The target is a bacterial glutathione S-transferase, a member of an enzyme family known for attaching glutathione to reactive compounds. The site of interest is a patchwork of helices and loops, where methionines, prolines and aromatic rings lie among charged side chains.

Target sequence: MAIVLYHHPFSRAANTVWMLEEVGVEYELKFVDIMAGDQKKEEVTKLNPMGKLPLLVDGDTVVTESAAIGLYLADRYASGRLAPKLDDAARGTYFRWSLFAPSVIEPGSMAKAGNWEFRAGSAGWGNYDDMIATMESAISGRDFVLGKEFSMADVIFGGTIAYMLDFKMLEPRPSFTGYAKRVKARPAYAKSEARNKAVMDERGLKMPGA

The starting design, a 65-residue minibinder: RKLTWEERLEVDKEFYKLQQEYWKEVFKFAAENGLEDNETFFVYAFYEFNGLYEETVEELEEELS

Predicted starting complex, target first:
Amino acid sequence: MAIVLYHHPFSRAANTVWMLEEVGVEYELKFVDIMAGDQKKEEVTKLNPMGKLPLLVDGDTVVTESAAIGLYLADRYASGRLAPKLDDAARGTYFRWSLFAPSVIEPGSMAKAGNWEFRAGSAGWGNYDDMIATMESAISGRDFVLGKEFSMADVIFGGTIAYMLDFKMLEPRPSFTGYAKRVKARPAYAKSEARNKAVMDERGLKMPGA
Amino acid sequence: RKLTWEERLEVDKEFYKLQQEYWKEVFKFAAENGLEDNETFFVYAFYEFNGLYEETVEELEEELS
Repeated sequence: MAIVLYHHPFSRAANTVWMLEEVGVEYELKFVDIMAGDQKKEEVTKLNPMGKLPLLVDGDTVVTESAAIGLYLADRYASGRLAPKLDDAARGTYFRWSLFAPSVIEPGSMAKAGNWEFRAGSAGWGNYDDMIATMESAISGRDFVLGKEFSMADVIFGGTIAYMLDFKMLEPRPSFTGYAKRVKARPAYAKSEARNKAVMDERGLKMPGA
Repeated sequence: RKLTWEERLEVDKEFYKLQQEYWKEVFKFAAENGLEDNETFFVYAFYEFNGLYEETVEELEEELS
């Protein structure tokens, strides 16, 4: 049975398509109209009570959370290639940057954007300036977060940086723009972009405000 | 004519500055209208800003043609 990804091209599931292309598995996209709120209906919520995409089904296994899906796919289908093997010390850095994106970058960026009041010493995402400096440190002097080797951590972490640059949510420093260019150079990235565009074309979807 | 990479980067920098005030107003509007938990509203807000960016680039490219 093919892997099924519950998907909308205007959701985080768009980046999950890139994950699937990198691991090279057969998959099907199941359209969920998030603009109509369909992610909050029983078909989705019975598998993910959060009512959010992405949602991936691999046989009897259901995986939610974008980063968890990436880690699952890499370990199951690309161990040693996109994920360091279990006994490789590089897994420490691999996990660090894979989890940093959803745990620090996303909430820290939203807190900044929304001008949220919070105590940086108590919040797991810390203060914004430390977040930016840490993001830059992850890629300074190296091609990818693990060094010369591309991994699923670069799809998760790099996909977040590329997304933020595309939507002008991140200052376009040379370190960030150079890194984004390197991760977007992956053939699988281009394939994922084409697949996401095909869904947009099929469904007649346009960017809001056009 | 198409903007050069350097010209587009300057537009990107300006829009990075503008997005800070944009999101402040979006969150204020959401709070005032009971939309803070409405994912669809935030998807629209997110892509609306991108639309303004693309329109600005198109206008500059037309002026340079």

All structures here are predicted, and every outcome reflects a computed assessment of the interface, not a measurement.

The binder meets the site with two helices. Helix 1 follows the target loop from K168 to P172 and extends to the target's A113 and G114. Helix 2 spans the target's I34 and M35, its aromatic F10, Y163 and F167, and its tail around M207. Each round makes one mutation in the template, the best design so far.

Round 1 tries F46Y on helix 2, and predicted affinity is about the same. The phenylalanine lies against the target's Y163 and F167, while the tyrosine lies against F167 and M169. One neighbour is traded for another, with no hydrogen bond seen for the added hydroxyl, and the template keeps F46.

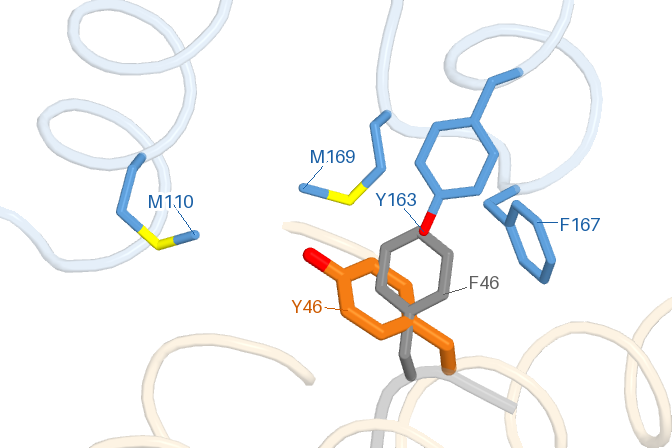
F46Y beside target Y163, F167 and M169, with the old side chain in gray, the new one in orange and target residues in blue. Here and below, any dashes link polar atoms that lie close in one sampled model; a bond that most other predictions lack is treated as absent in the text.

In round 2, V43R leaves the modelled interface much as it was. Valine touches target M35 from helix 2, and the longer arginine also reaches I34. Elsewhere, binder E39 gains a salt bridge to target K40 and binder Y47 a hydrogen bond to the backbone of target F10, but binder W23 and T40 lose their packing against target methionines. These changes may cancel out, and V43 stays.

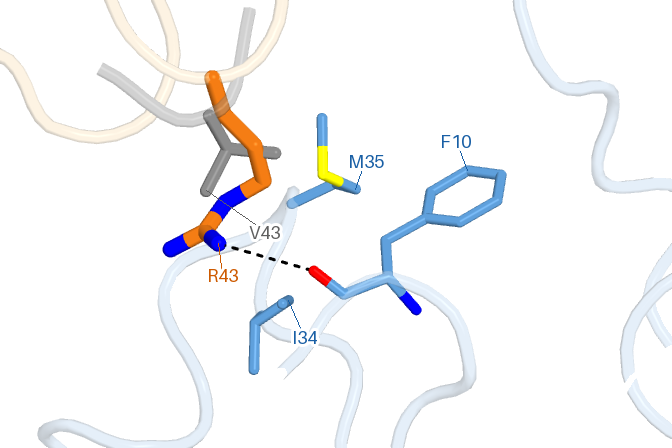
V43R with the target's F10, I34 and M35.

Round 3 brings N50K, which is predicted to boost binding. The lysine keeps the asparagine's contact with target F167 and extends from helix 2 to target M207, while binder D12 gains a salt bridge to target K168. Lysine has a long hydrocarbon stem below its charge, which plausibly suits those nonpolar neighbours better than a short amide does. N50K enters the template.

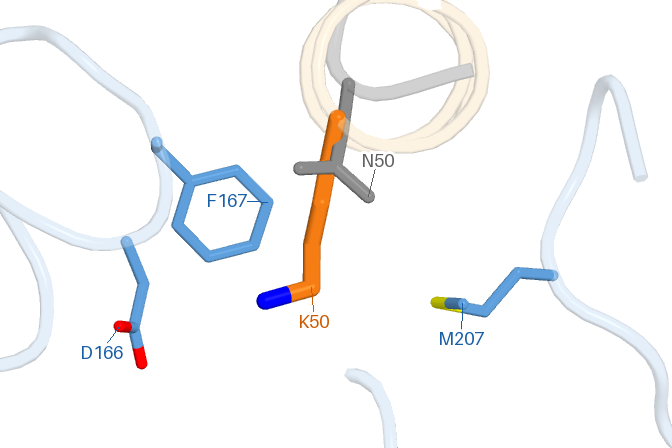
N50K near target D166, F167 and M207.

With F46E in round 4, the modelled interface improves. In the current template, the phenylalanine rests against target F167 and M169. Glutamate keeps the F167 contact and forms a hydrogen bond with target Y163, whose hydroxyl is a natural partner for a carboxylate. Neither aromatic residue made that bond at this position, so it is a likely source of the gain. F46E is carried forward.

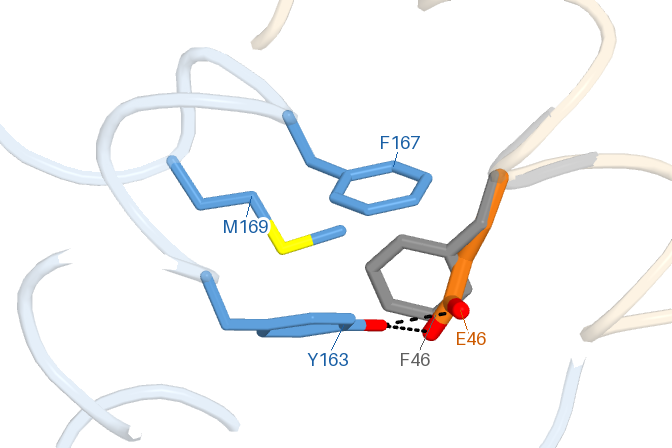
F46E among the target's Y163, F167 and M169.

Round 5 tests E54L, with no appreciable change in predicted affinity. This glutamate, late in helix 2, has no consistent partner on the target, and leucine only grazes target M207. Binder Q19 also picks up a contact with target M169. The leucine probably buries too little surface to help, and it is not kept.

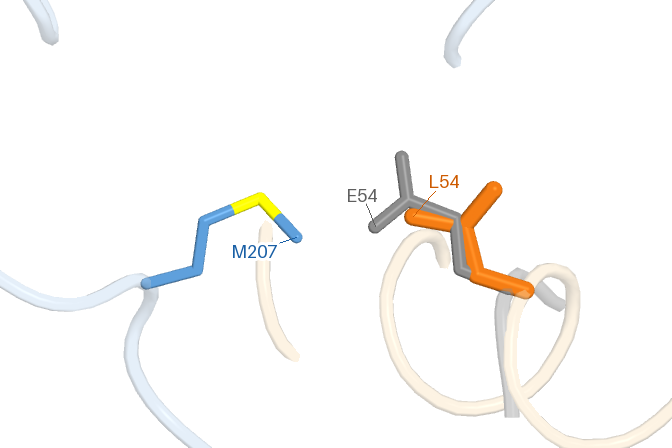
E54L and the target's M207.

K13R, in round 6, is expected to bind about as well as the template. On helix 1, arginine turns the lysine's faint contact with target P172 into a fuller one, and binder E48 gains a hydrogen bond to the backbone of target G209. The extra contacts bring no evident benefit, so K13 remains.

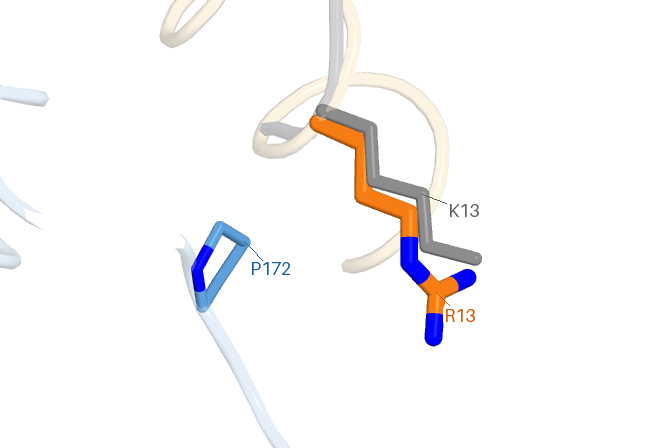
K13R next to target P172.

Round 7 makes E55H, and the modelled interface holds level. The glutamate on helix 2 only brushes target G209, and histidine makes no lasting contact. There seems to be little to lose here, and the template is unchanged.

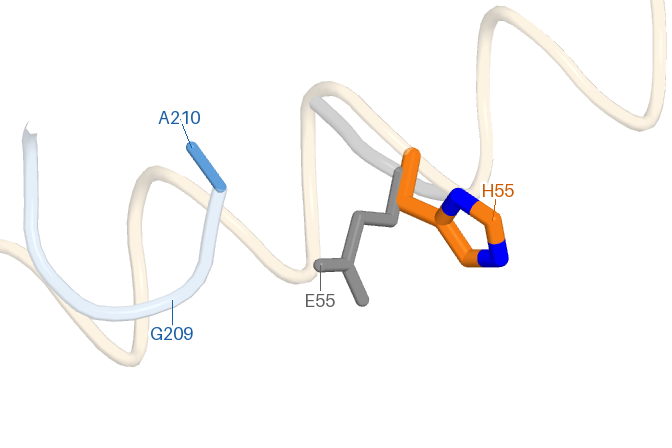
E55H with target G209 and A210.

At the same position, E55A in round 8 also leaves predicted affinity about where it was. Alanine gives up the glancing contact with target G209, while binder K13 settles against target P172 and binder V43 against target F10. Three very different side chains fare alike, suggesting that position 55 lies outside the working interface. E55 is retained.

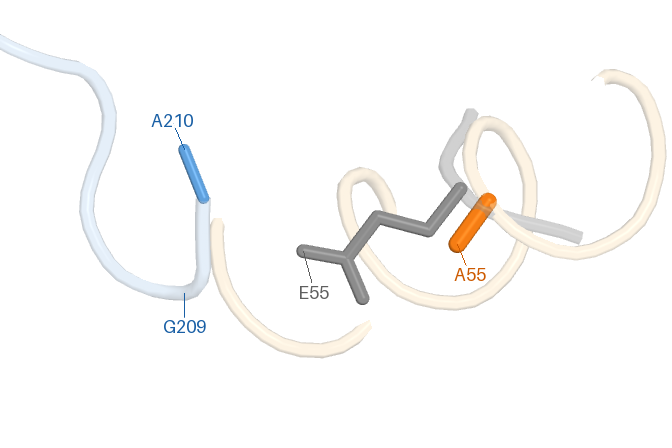
E55A with target G209 and A210.

Round 9 introduces Y44V, which is predicted neither to boost nor to diminish binding. The tyrosine on helix 2 touches target M35 and P208, whereas valine reaches only P208. The large ring appears dispensable, but removing it gains nothing, so the template keeps it.

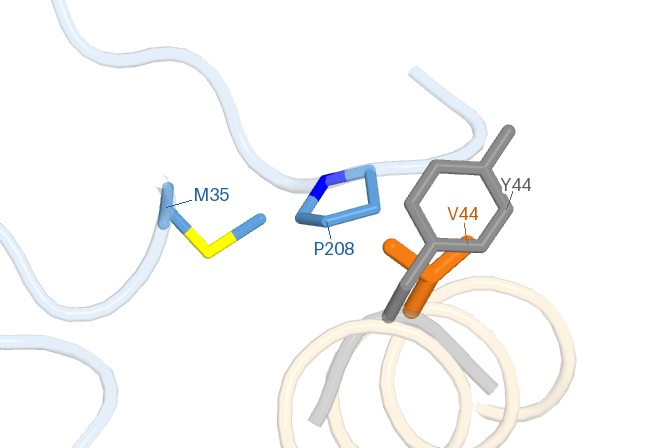
Y44V alongside the target's M35 and P208.

In round 10, F15Y gives lower predicted affinity. The phenylalanine on helix 1 leans against target K168. Tyrosine keeps that contact, adds others with target L170 and E171, and forms hydrogen bonds to the target backbone at K168, M169 and L170. These richer contacts do not explain the decline, and they show that new hydrogen bonds are no guarantee of progress. F15 stays.

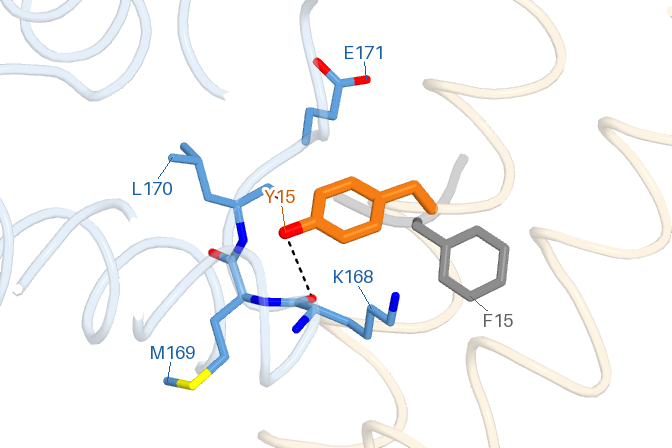
F15Y at the target loop from K168 to E171, with the old binder laid onto the new pose.

Round 11 tries Y16I, and the modelled interface deteriorates. The tyrosine on helix 1 lies along the target loop from M169 to P172, while isoleucine covers K168 to E171 and misses the proline. Binder F15 also loses its contact with target K168, although binder D12, Q20 and W23 gain contacts. A broad, flat ring probably fits this loop better than a short, branched side chain, and the template retains Y16.

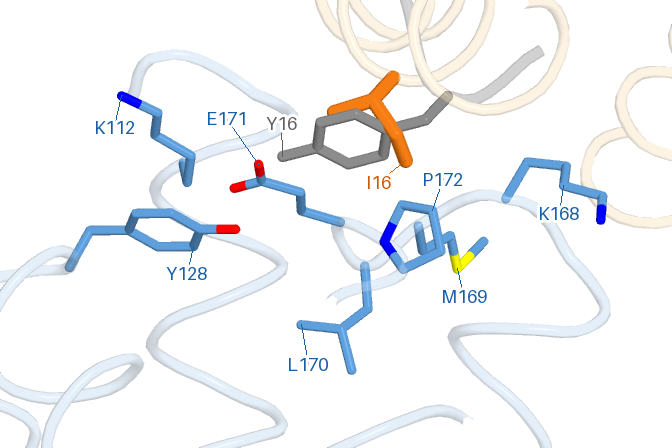
Y16I with target K112, Y128 and the loop from K168 to P172.

F27L, in round 12, is expected to make a stronger binder. The phenylalanine on helix 1 presses against target M110, A113 and G114, whereas leucine only skims A113 and G114. Other parts of the helix engage: binder K13 meets target P172, binder Q19 meets target M169, and binder Q20 forms a hydrogen bond with target K112. Less bulk at this end may let the whole helix sit better. F27L joins the template.

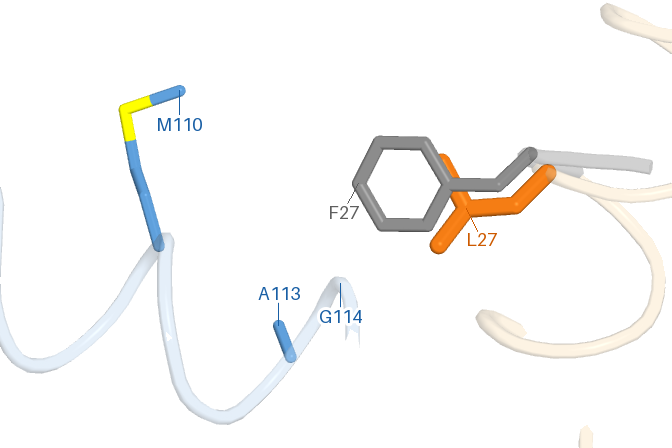
F27L facing target M110, A113 and G114.

Round 13 tests Q20M, and predicted affinity is far lower. Methionine is similar to glutamine in size but lacks the amide oxygen that can accept a hydrogen bond from target K112. It finds no stable contact of its own, and neighbouring binder Q19 loses its contact with target M169. The polar link appears to help hold this stretch of helix 1 in place, and Q20 is kept.

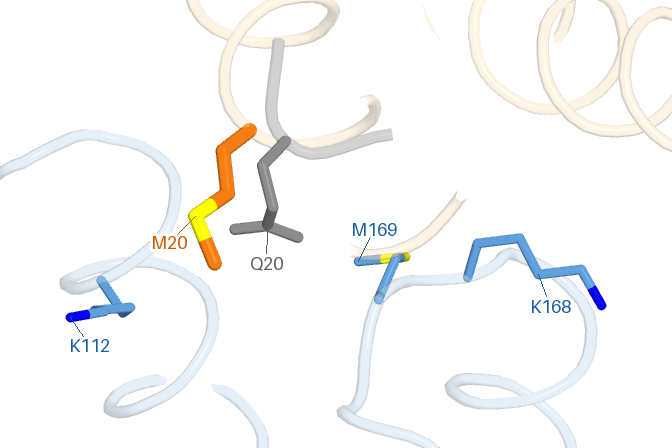
Q20M with the target's K112, K168 and M169.

With Y16P in round 14, the modelled interface deteriorates severely. The variant cannot be placed reliably on the target, so there are no new contacts to interpret. Proline removes the ring that covered target M169 to P172, and it lacks the backbone NH needed for regular helical hydrogen bonding. Both effects may contribute, and the mutation is dropped.

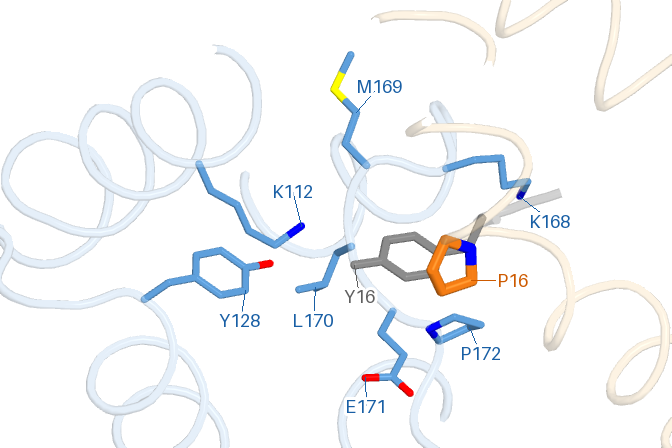
Y16P laid onto the earlier design's pose, with target K112, Y128 and K168 to P172.

Round 15 makes Q19L, which is predicted to diminish binding sharply. Glutamine contacts target K168 and M169 from helix 1, while leucine keeps only M169. The hydrogen bond from binder Q20 to target K112 also disappears, though binder W23 gains a contact with target A113. Together with round 13, this suggests that the adjacent glutamines support each other's placement. Both remain in the template.

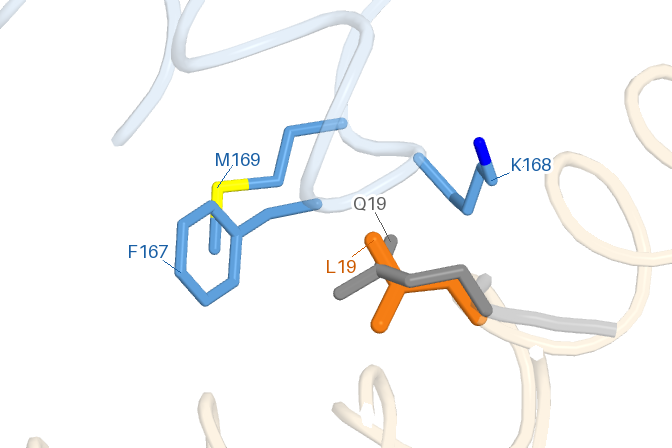
Q19L beside target F167, K168 and M169.

In round 16, F15R is expected to give a much weaker binder. Arginine touches target K168 just as phenylalanine does, so the contacts alone do not account for the loss. A positive charge beside that lysine may be unfavourable, although the setback with neutral tyrosine suggests that the position is sensitive to more than charge. The template keeps F15.

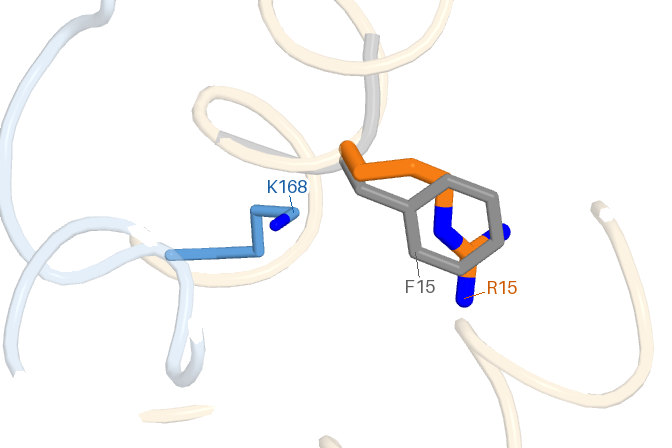
F15R and the target's K168.

Round 17 repeats K13R, now on the template carrying F27L, and predicted affinity is essentially unchanged. Both lysine and arginine rest against target P172, presumably through their similar hydrocarbon stems. K13 again stays.

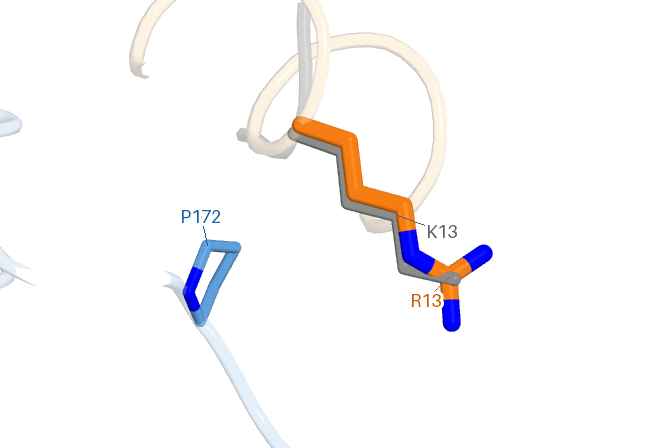
K13R beside target P172.

Round 18 brings T40G, and predicted affinity is higher. The threonine, early in helix 2, forms a hydrogen bond to the backbone of target I34 and lies against M35, while glycine makes only slight contact with either. Elsewhere, binder W5 gains a contact with target P174, binder E39 with target I34, and binder Y44 with target M207. Glycine usually costs helix stability, but here losing the side chain may allow a better overall fit. T40G is carried forward.

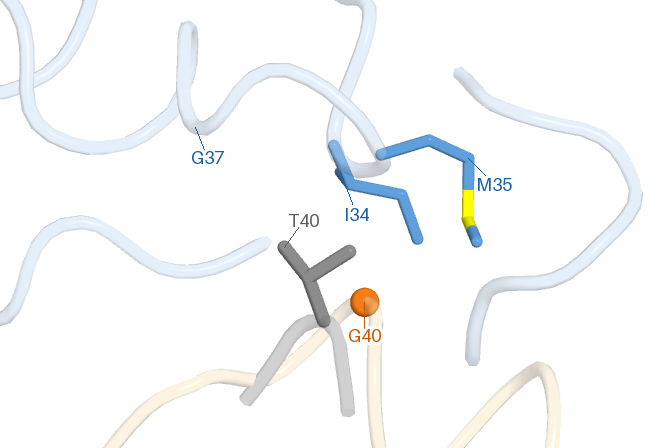
T40G near the target's I34, M35 and G37.

The best design combines F27L, T40G, F46E and N50K, and its modelled interface is both confidently predicted and far better than that of the starting design.

Its sequence: RKLTWEERLEVDKEFYKLQQEYWKEVLKFAAENGLEDNEGFFVYAEYEFKGLYEETVEELEEELS

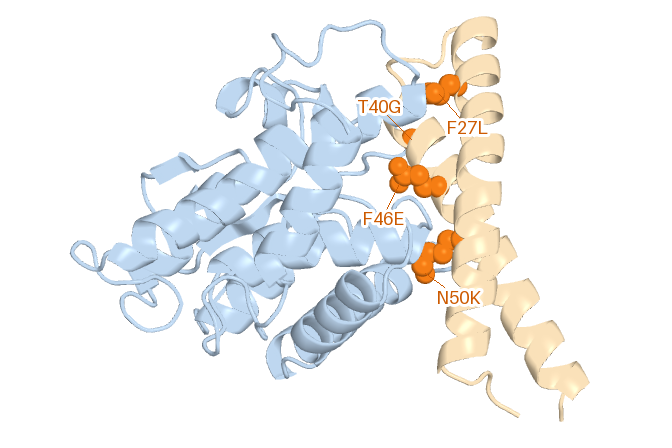
The whole final complex, with the target in pale blue, the binder in pale orange and the side chains that differ from the start as orange spheres.

The predictions favor a binder whose first helix fits closely along the target loop from K168 to P172. Among the residues tried, that means phenylalanine at position 15 against target K168, tyrosine at 16 across the loop, and glutamines at 19 and 20, the latter hydrogen bonded to target K112. On helix 2 they favor glutamate at 46 to pair with target Y163, and a long lysine at 50, which in the final model touches target D166 and F167 and bonds to the backbone of G209. Binder Y47 spreads across target F10, F167 and the tail, though no mutation tests its contribution.

Smaller residues are preferred at binder positions 27 and 40, apparently because they let other contacts form, while the substitutions tried at 13, 43, 44, 54 and 55 make little difference. The changes to avoid, by these predictions, cluster in the middle of helix 1: a hydroxyl or positive charge at 15, isoleucine or especially proline at 16, and nonpolar replacements for the glutamines at 19 and 20.